Interviewer: The target is a tail assembly chaperone from Oxalobacteraceae, possibly a single domain of it: MSNLKKYALIPTAVHQLRDGNDELMFADGADGKPDPTKPMNVHVFGPGTKVYAKAKAAQANRNMDRYKKKGKSDLSAEDQTKDTADFLAAVTDRFENIEVDELTDKALFMAVYSDLEVCFIPAQLDKLLSDTANFTKASPTA

The starting nanobody, numbered sequentially along its chain, is: QVQLVETGGGLVQPGGSLRLSCTASGFDFDLNAMTWYRQAPGKQRELVAVIFGEDDLTNYTDSVRGRFTISRDNTKNMVYLQMNSLKPEDTAVYYCNVLFRNSWGQGTQVTVSS

Modelled complex:
Amino acid sequence: MSNLKKYALIPTAVHQLRDGNDELMFADGADGKPDPTKPMNVHVFGPGTKVYAKAKAAQANRNMDRYKKKGKSDLSAEDQTKDTADFLAAVTDRFENIEVDELTDKALFMAVYSDLEVCFIPAQLDKLLSDTANFTKASPTA
Amino acid sequence: QVQLVETGGGLVQPGGSLRLSCTASGFDFDLNAMTWYRQAPGKQRELVAVIFGEDDLTNYTDSVRGRFTISRDNTKNMVYLQMNSLKPEDTAVYYCNVLFRNSWGQGTQVTVSS
Repeated sequence: MSNLKKYALIPTAVHQLRDGNDELMFADGADGKPDPTKPMNVHVFGPGTKVYAKAKAAQANRNMDRYKKKGKSDLSAEDQTKDTADFLAAVTDRFENIEVDELTDKALFMAVYSDLEVCFIPAQLDKLLSDTANFTKASPTA
Repeated sequence: QVQLVETGGGLVQPGGSLRLSCTASGFDFDLNAMTWYRQAPGKQRELVAVIFGEDDLTNYTDSVRGRFTISRDNTKNMVYLQMNSLKPEDTAVYYCNVLFRNSWGQGTQVTVSS
């Protein structure tokens, strides 16, 4: 038995998206206005999960394959966008109140994370995932 | 610049099949998700199918799932839509595009009628 288990990370987190003005995002209601009961949420698997570990390994393998093909260590802007989208889609469990046409599941995640017009979305999730404090049992109150 | 040319449309009876083709040029085809959209008279353009490059990830609108298959050939810069078990409701102009691009070609007409 491990006495470390009480310090184990929570496997998932829910993050409500903020727009480019740092305001919380909501889907529209029937009146065409943001509906506070419809928050745009992303559910992600954190760094303490096998899903995350597999996504990191896959990311490393893609980077190695790209280097072998191009002979360069640097990513182009298009390569970086695709790499970020692939990683984030692999660690995304589900969306709430986020739509792109009738897309579902991984195709929906890829579409959102690849859309440069909402580039603040992948940036927020990268930041969330980089801080293990977001995956602890109890966050300290400031 | 980006050029996308749709071919393969035609008149077909209900239950029949057609295969649409799209020739692409002017961009990095392998890195871009490719789509088929359709527009029936008096209706808004709607997504039919999408295909991403990695793992050939695909998705379909519910009305065509199981009947239509999107595919791509990265060596030829081509996208295809195999349409089986066609219904009169599938009658539309079909467009190929890059995901999120808002410029459209002429499309190819598909008509399903007795």

Designer: All structures and outcomes here come from computational prediction, and none is confirmed by experiment.

Interviewer: The first trial gives the binder aspartate in place of Glu54 in CDR2 and leucine in place of Phe100 in CDR3. What happens?

Designer: It comes out behind in the prediction. Glu54 sits near the target's like-charged Asp86, and aspartate keeps that charge. Phe100 rests against target Ala111 and Asp115, which leucine may cover less well. The variant has no reliable placement, so its contacts are unknown.

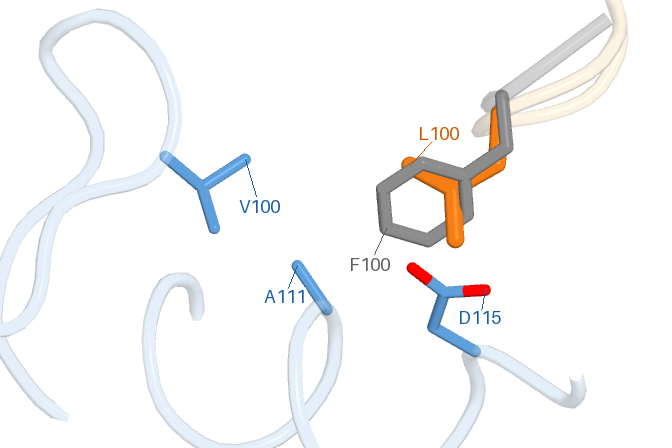
Leucine in place of Phe100 by target Ala111 and Asp115, with the old side chain gray, the new one orange and target residues blue. The close-ups each come from a single predicted structure, whose polar contacts are dashed; some don't hold up in repeat predictions, and the text doesn't count them.

Interviewer: What about phenylalanine in place of Val50 and glutamine in place of Phe52, both in CDR2?

Designer: The predicted effect is negative. Val50 only grazes target Leu103, while Phe52 lies against target Ala107 and Met110. Polar glutamine may suit that greasy helical patch poorly, though the variant's position is too uncertain to tell.

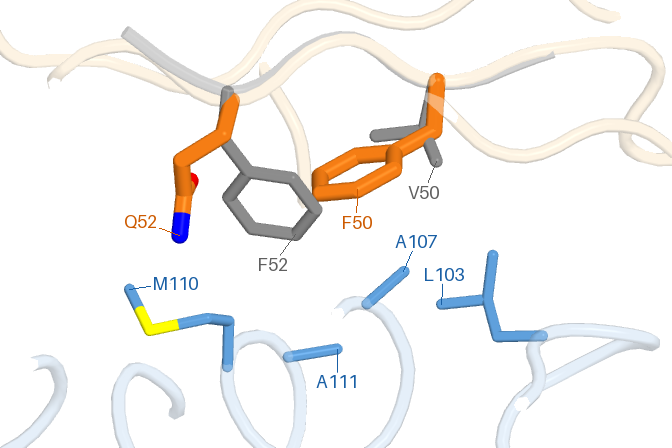
Gln52 and Phe50 laid onto the earlier pose, with target Leu103, Ala107 and Met110.

Interviewer: And glutamine in place of Leu31 in CDR1, with tyrosine in place of Asn59 in CDR2?

Designer: That is expected to hurt, and no dependable pose emerges. Leu31 merely brushes the target, but Asn59 contacts target Leu103 and Ala107 and hydrogen bonds to Thr104, including its backbone. A bulky tyrosine probably cannot reproduce that geometry.

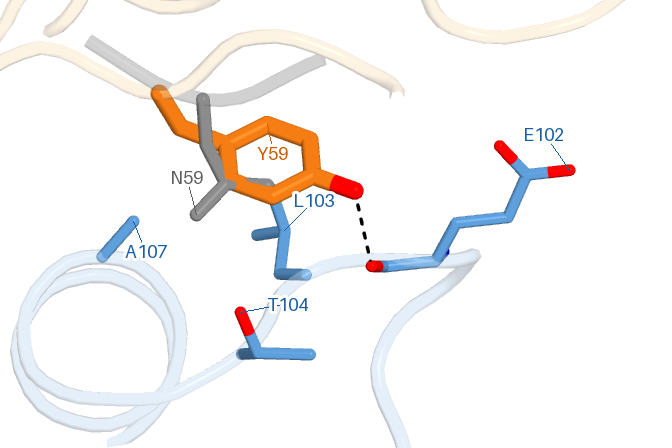
Tyrosine in place of Asn59, with target Leu103, Thr104 and Ala107.

Interviewer: Next is serine in place of Glu54, with isoleucine in place of Thr58 in CDR2.

Designer: The modelled interaction gets weaker. Serine removes the negative charge near target Asp86, and Thr58 has no consistent contact to lose. The old contacts don't explain the result, and the new ones can't be trusted.

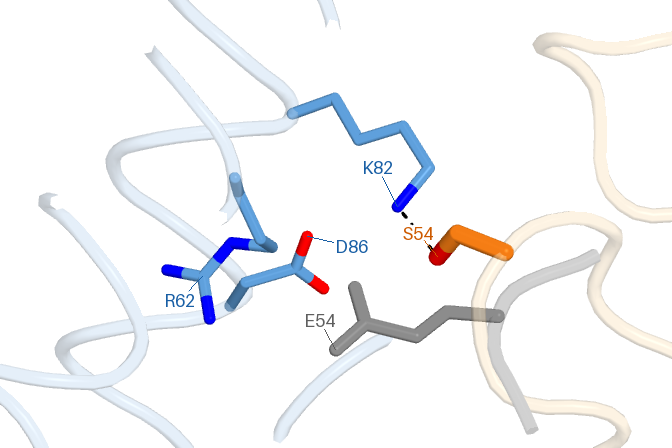
Serine in place of Glu54, with target Arg62, Lys82 and Asp86.

Interviewer: How about isoleucine in place of Val50 and serine in place of Asn59?

Designer: This pair also falls behind in the prediction, without a settled pose. Isoleucine adds bulk at a marginal contact with target Leu103. Serine can hydrogen bond, but may be too short to reach target Thr104 as Asn59 does.

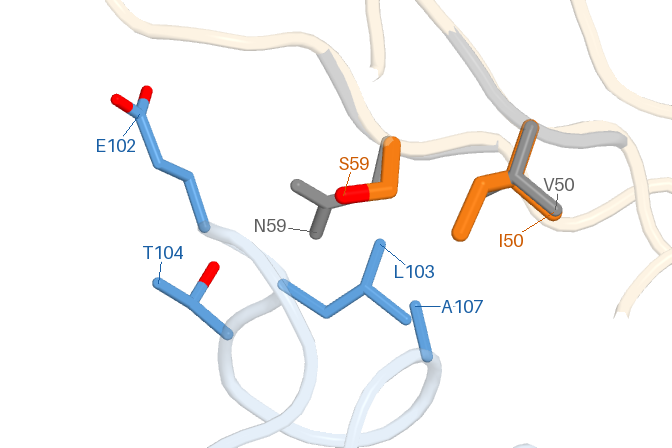
Ser59 and Ile50 laid onto the earlier pose, with target Leu103, Thr104 and Ala107.

Interviewer: Suppose CDR2 takes methionine in place of both Val50 and Leu57?

Designer: The predicted effect is negative, so the starting sequence remains the working design. Leu57 nestles against target Lys106, Ala107 and Met110. Methionine is also hydrophobic but more flexible, so shape may matter, although the variant cannot be placed with confidence.

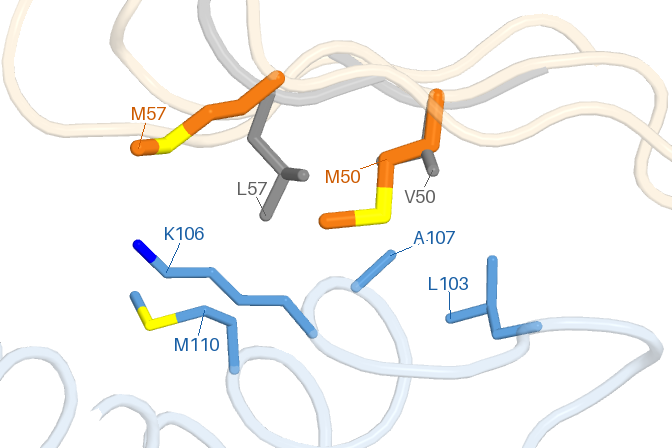
Met57 and Met50 laid onto the earlier pose, with target Leu103, Lys106, Ala107 and Met110.

Interviewer: What comes of lysine in place of Asp28 in CDR1 and histidine in place of Phe100?

Designer: It comes out far ahead in the prediction and becomes the working design. His100 keeps a ring against target Ala111 and Asp115, and adds hydrogen bonds to Ser114 and the backbone of Ala111, which phenylalanine's side chain cannot make. Lys28 removes a like-charge pairing with target Glu78, only skimming it and Ser76. Elsewhere, Glu54 is no longer close to target Asp86, and Leu57 loses target Ala107. The hydrogen bonds are a plausible explanation, but either substitution could contribute.

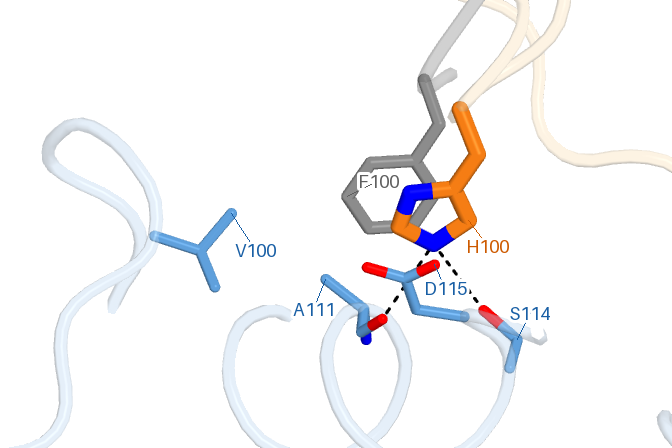
Histidine in place of Phe100, with target Ala111, Ser114 and Asp115.

Interviewer: From there, what about alanine in place of Leu31 and asparagine in place of His100?

Designer: The modelled interaction gets much weaker, with no trustworthy pose. Leu31 has only faint contacts with target Glu78, Asp79 and Lys82. Asparagine is polar like histidine, but may lack the reach and flat ring to both cover target Ala111 and bond to Ser114.

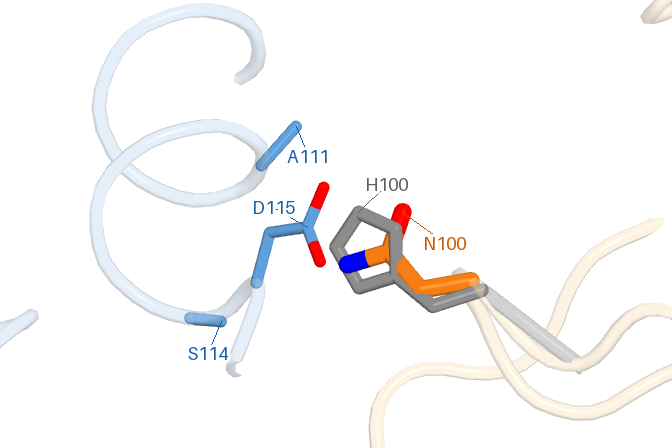
Asparagine in place of His100, with target Ala111, Ser114 and Asp115.

Interviewer: Now take aspartate in place of Lys28 and valine in place of Leu31.

Designer: This is expected to help, and both substitutions enter the working design. The restored Asp28 forms a salt bridge with target Lys70, despite lying near acidic Glu78 and Asp79. Val31 settles against target Glu78 and Lys82, which leucine hardly reached. Asn32 gains a hydrogen bond to target Glu78, and Leu57 regains target Ala107. The shorter valine may let CDR1 sit closer. Since position 28 is back where it began, the earlier gain evidently doesn't require lysine.

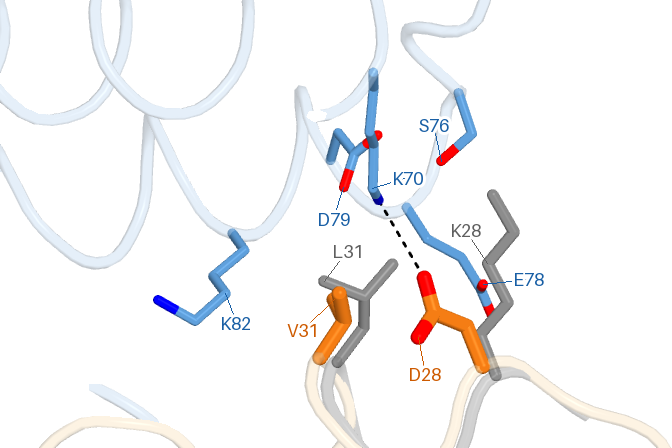
Aspartate in place of Lys28 and valine in place of Leu31, with target Lys70, Glu78, Asp79 and Lys82.

Interviewer: What about lysine in place of Asp28, together with aspartate in place of Gly53 in CDR2?

Designer: That comes out behind in the prediction. Lys28 gains a salt bridge to target Asp79 but now faces like-charged Lys70. Gly53 had no regular contact, whereas Asp53 leans on target Lys82 and pairs with its charge. However, Glu54 loses the bridge it makes to that lysine in the working design, so salt bridges seem to be traded rather than added.

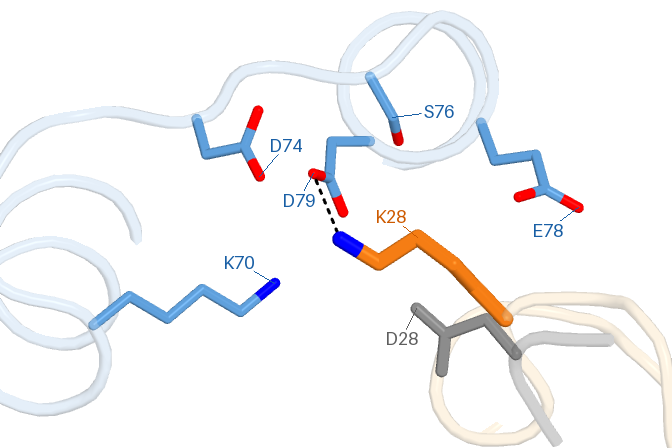
Lysine in place of Asp28, with target Lys70, Glu78 and Asp79.

Interviewer: And alanine in place of Val31, again with aspartate in place of Gly53?

Designer: The predicted effect is negative. Ala31 keeps target Glu78 but no longer reaches Lys82. Asp53 again takes over Glu54's salt bridge, and Leu57 picks up target Met110. The two neighbouring acids may compete for one lysine, though Asp53 is never tried alone.

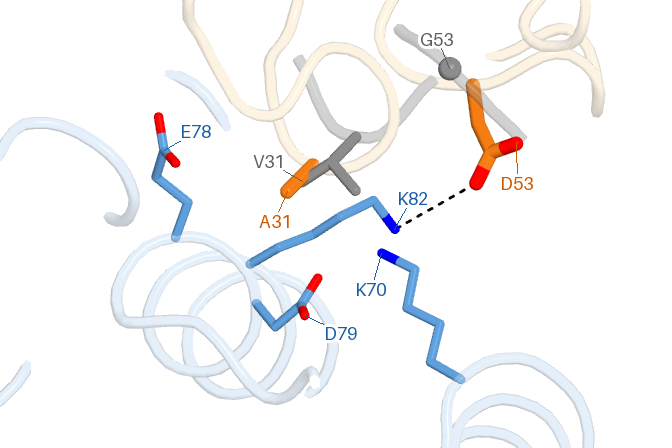
Alanine in place of Val31 and aspartate in place of Gly53, with target Glu78 and Lys82.

Interviewer: How does tyrosine in place of Asp28 fare, with isoleucine in place of His100?

Designer: It is expected to hurt badly, and the binder finds no convincing position. Tyrosine lacks the charge to pair with target Lys70, and isoleucine's side chain cannot hydrogen bond to target Ser114 or Ala111. Either loss could matter.

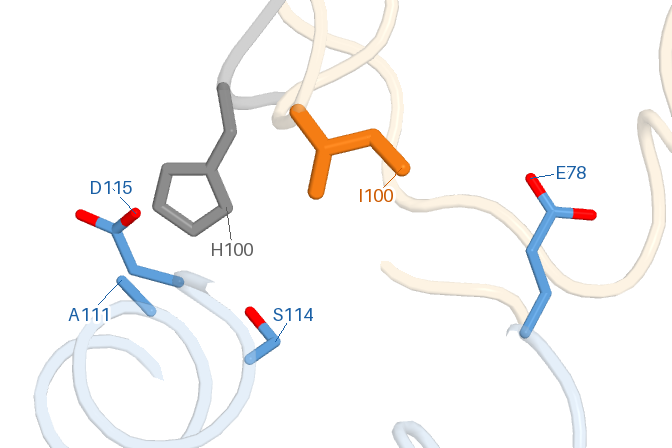
Ile100 laid onto the earlier pose, with target Ala111, Ser114 and Asp115.

Interviewer: What follows from lysine in place of Leu57 and isoleucine in place of Asn59?

Designer: The modelled interaction weakens sharply. The pose is unreliable, but lysine would bring a positive charge beside target Lys106, where leucine offers a nonpolar surface. Isoleucine would give up Asn59's hydrogen bond to target Thr104.

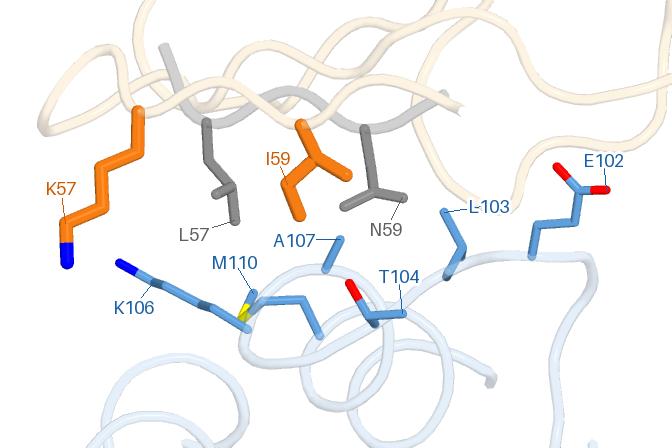
Isoleucine in place of Asn59 and lysine in place of Leu57, with target Thr104, Lys106 and Ala107.

Interviewer: Then lysine in place of Val50, with leucine in place of Phe52?

Designer: This lands far behind in the prediction, with no clear placement. Lysine could push a charge toward the target's nonpolar Leu103. Leucine stays hydrophobic, but may not span target Ala107 and Met110 as the ring does.

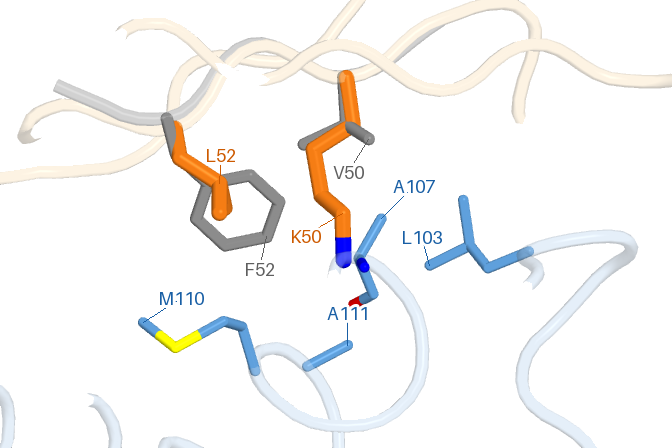
Leu52 and Lys50 laid onto the earlier pose, with target Leu103, Ala107 and Met110.

Interviewer: What about asparagine in place of Phe52 and isoleucine in place of Leu57?

Designer: The predicted effect is strongly negative, and the pose is again uncertain. Both original residues meet target Ala107. Asparagine is smaller and polar, and isoleucine branches closer to the backbone than leucine, so both may spoil the fit to that helix.

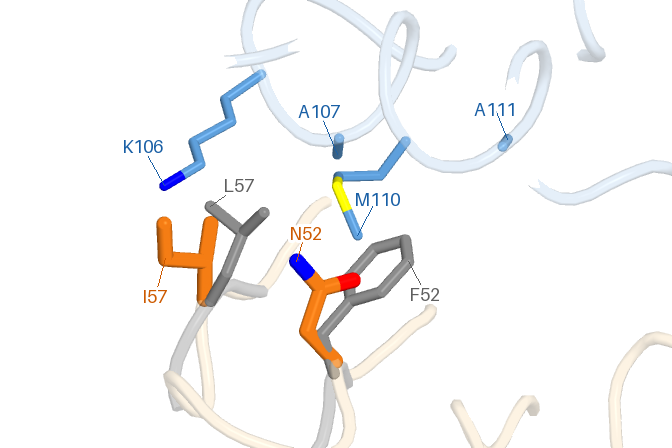
Asn52 and Ile57 laid onto the earlier pose, with target Lys106, Ala107 and Met110.

Interviewer: And arginine in place of Asn32 in CDR1, with serine in place of Leu99 in CDR3?

Designer: The pair is expected to hurt greatly, leaving no credible pose. Asn32 hydrogen bonds to target Glu78, and arginine, though complementary in charge, may be too long there. Serine would remove most of Leu99's hydrophobic cover over target Ala111.

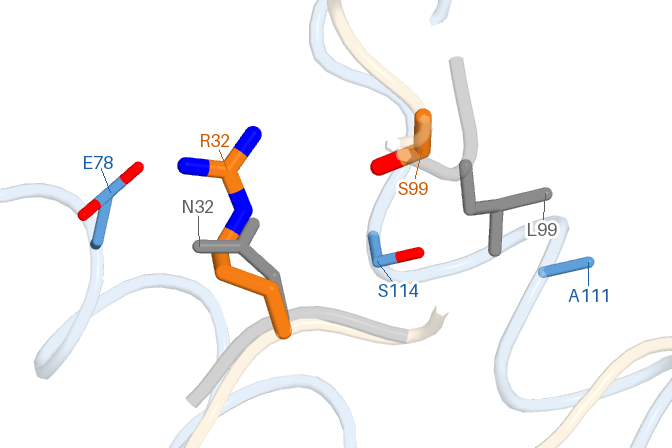
Ser99 and Arg32 laid onto the earlier pose, with target Glu78 and Ala111.

Interviewer: How about leucine in place of Val31 and tyrosine in place of Phe52?

Designer: The modelled interaction becomes much weaker, and the placement is doubtful. Leucine probably gives up valine's fit against target Glu78 and Lys82, but it was tolerated earlier. That casts suspicion on tyrosine's hydroxyl near target Ala107 and Met110, without isolating it.

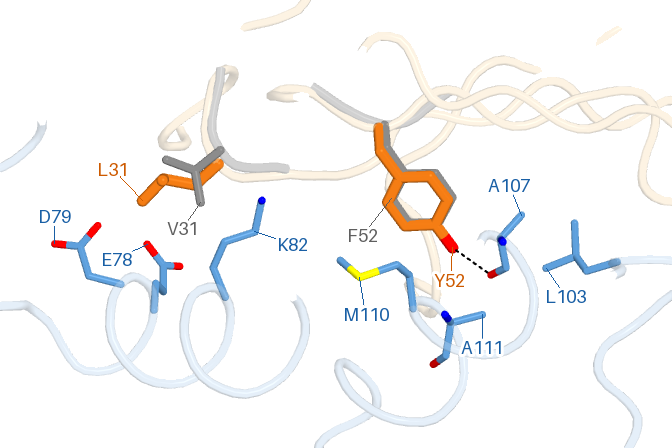
Tyrosine in place of Phe52 and leucine in place of Val31, with target Glu78, Lys82, Ala107 and Met110.

Interviewer: What happens with tyrosine in place of Leu57 and glutamine in place of His100?

Designer: It comes out far behind in the prediction, and the binder shifts. Tyr57 keeps target Lys106 and Ala107 and adds a hydrogen bond to Asp105. Gln100 still touches target Ala111 and bonds to Asp115, but loses histidine's bonds to Ala111 and Ser114. Val31's backbone and Tyr37 gain bonds to target Lys82 and Asp101 respectively, while Asn32 loses target Glu78 and Leu47 loses target Asp101. The new bonds apparently don't make up for the original arrangement.

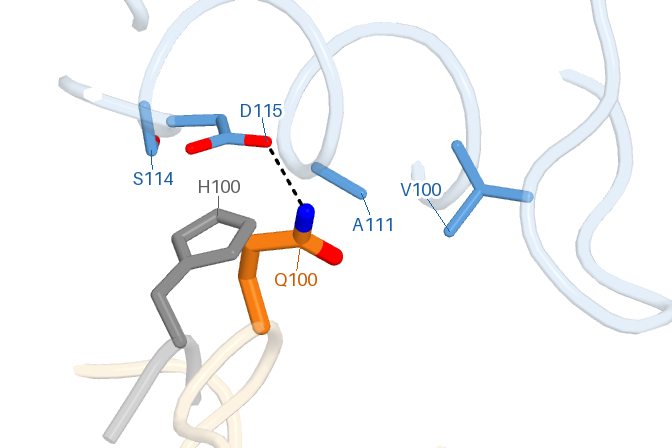
Glutamine in place of His100, with target Ala111, Ser114 and Asp115.

Interviewer: Which design is best overall?

Designer: The working design, with valine in place of Leu31 and histidine in place of Phe100. It is far ahead of the start in the prediction, with a moderately confident interface: QVQLVETGGGLVQPGGSLRLSCTASGFDFDVNAMTWYRQAPGKQRELVAVIFGEDDLTNYTDSVRGRFTISRDNTKNMVYLQMNSLKPEDTAVYYCNVLHRNSWGQGTQVTVSS

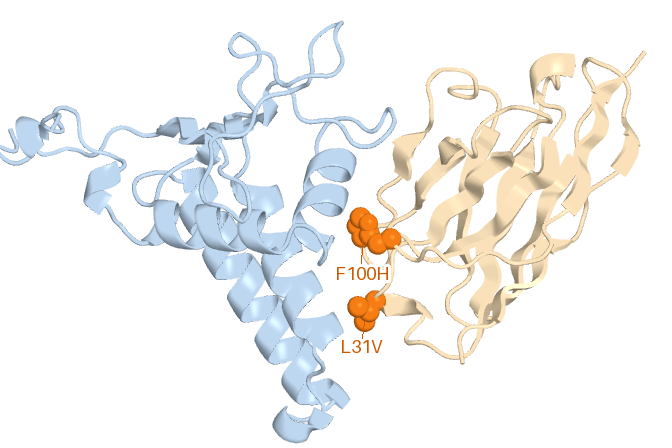
The final complex, target pale blue and binder pale orange, with side chains that differ from the start as orange spheres.

Interviewer: So what does this target want from a binder?

Designer: The predictions favor hydrophobic cover for the target helix from Lys106 to Ala111, supplied by the binder's Phe52, Leu57 and Leu99. At position 100 they favor histidine, a ring that also hydrogen bonds to target Ser114 and Ala111.

On the target's loop, they favor small, polar Asn59 bonding to Thr104, with framework Leu47 against Asp101 and Leu103, and Thr61 and the Asp62 backbone bonding to Glu102. By target Glu78, they favor compact Val31 and hydrogen-bonding Asn32. The binder's acidic Asp28, Glu54 and Asp55 pair with target Lys70, Lys82 and Lys106 respectively.

They suggest avoiding a larger residue at 50, an extra acid at 53, and replacements at 52, 57 or 59, even conservative ones. Every substitution came in a pair, so these preferences for single positions remain inferences.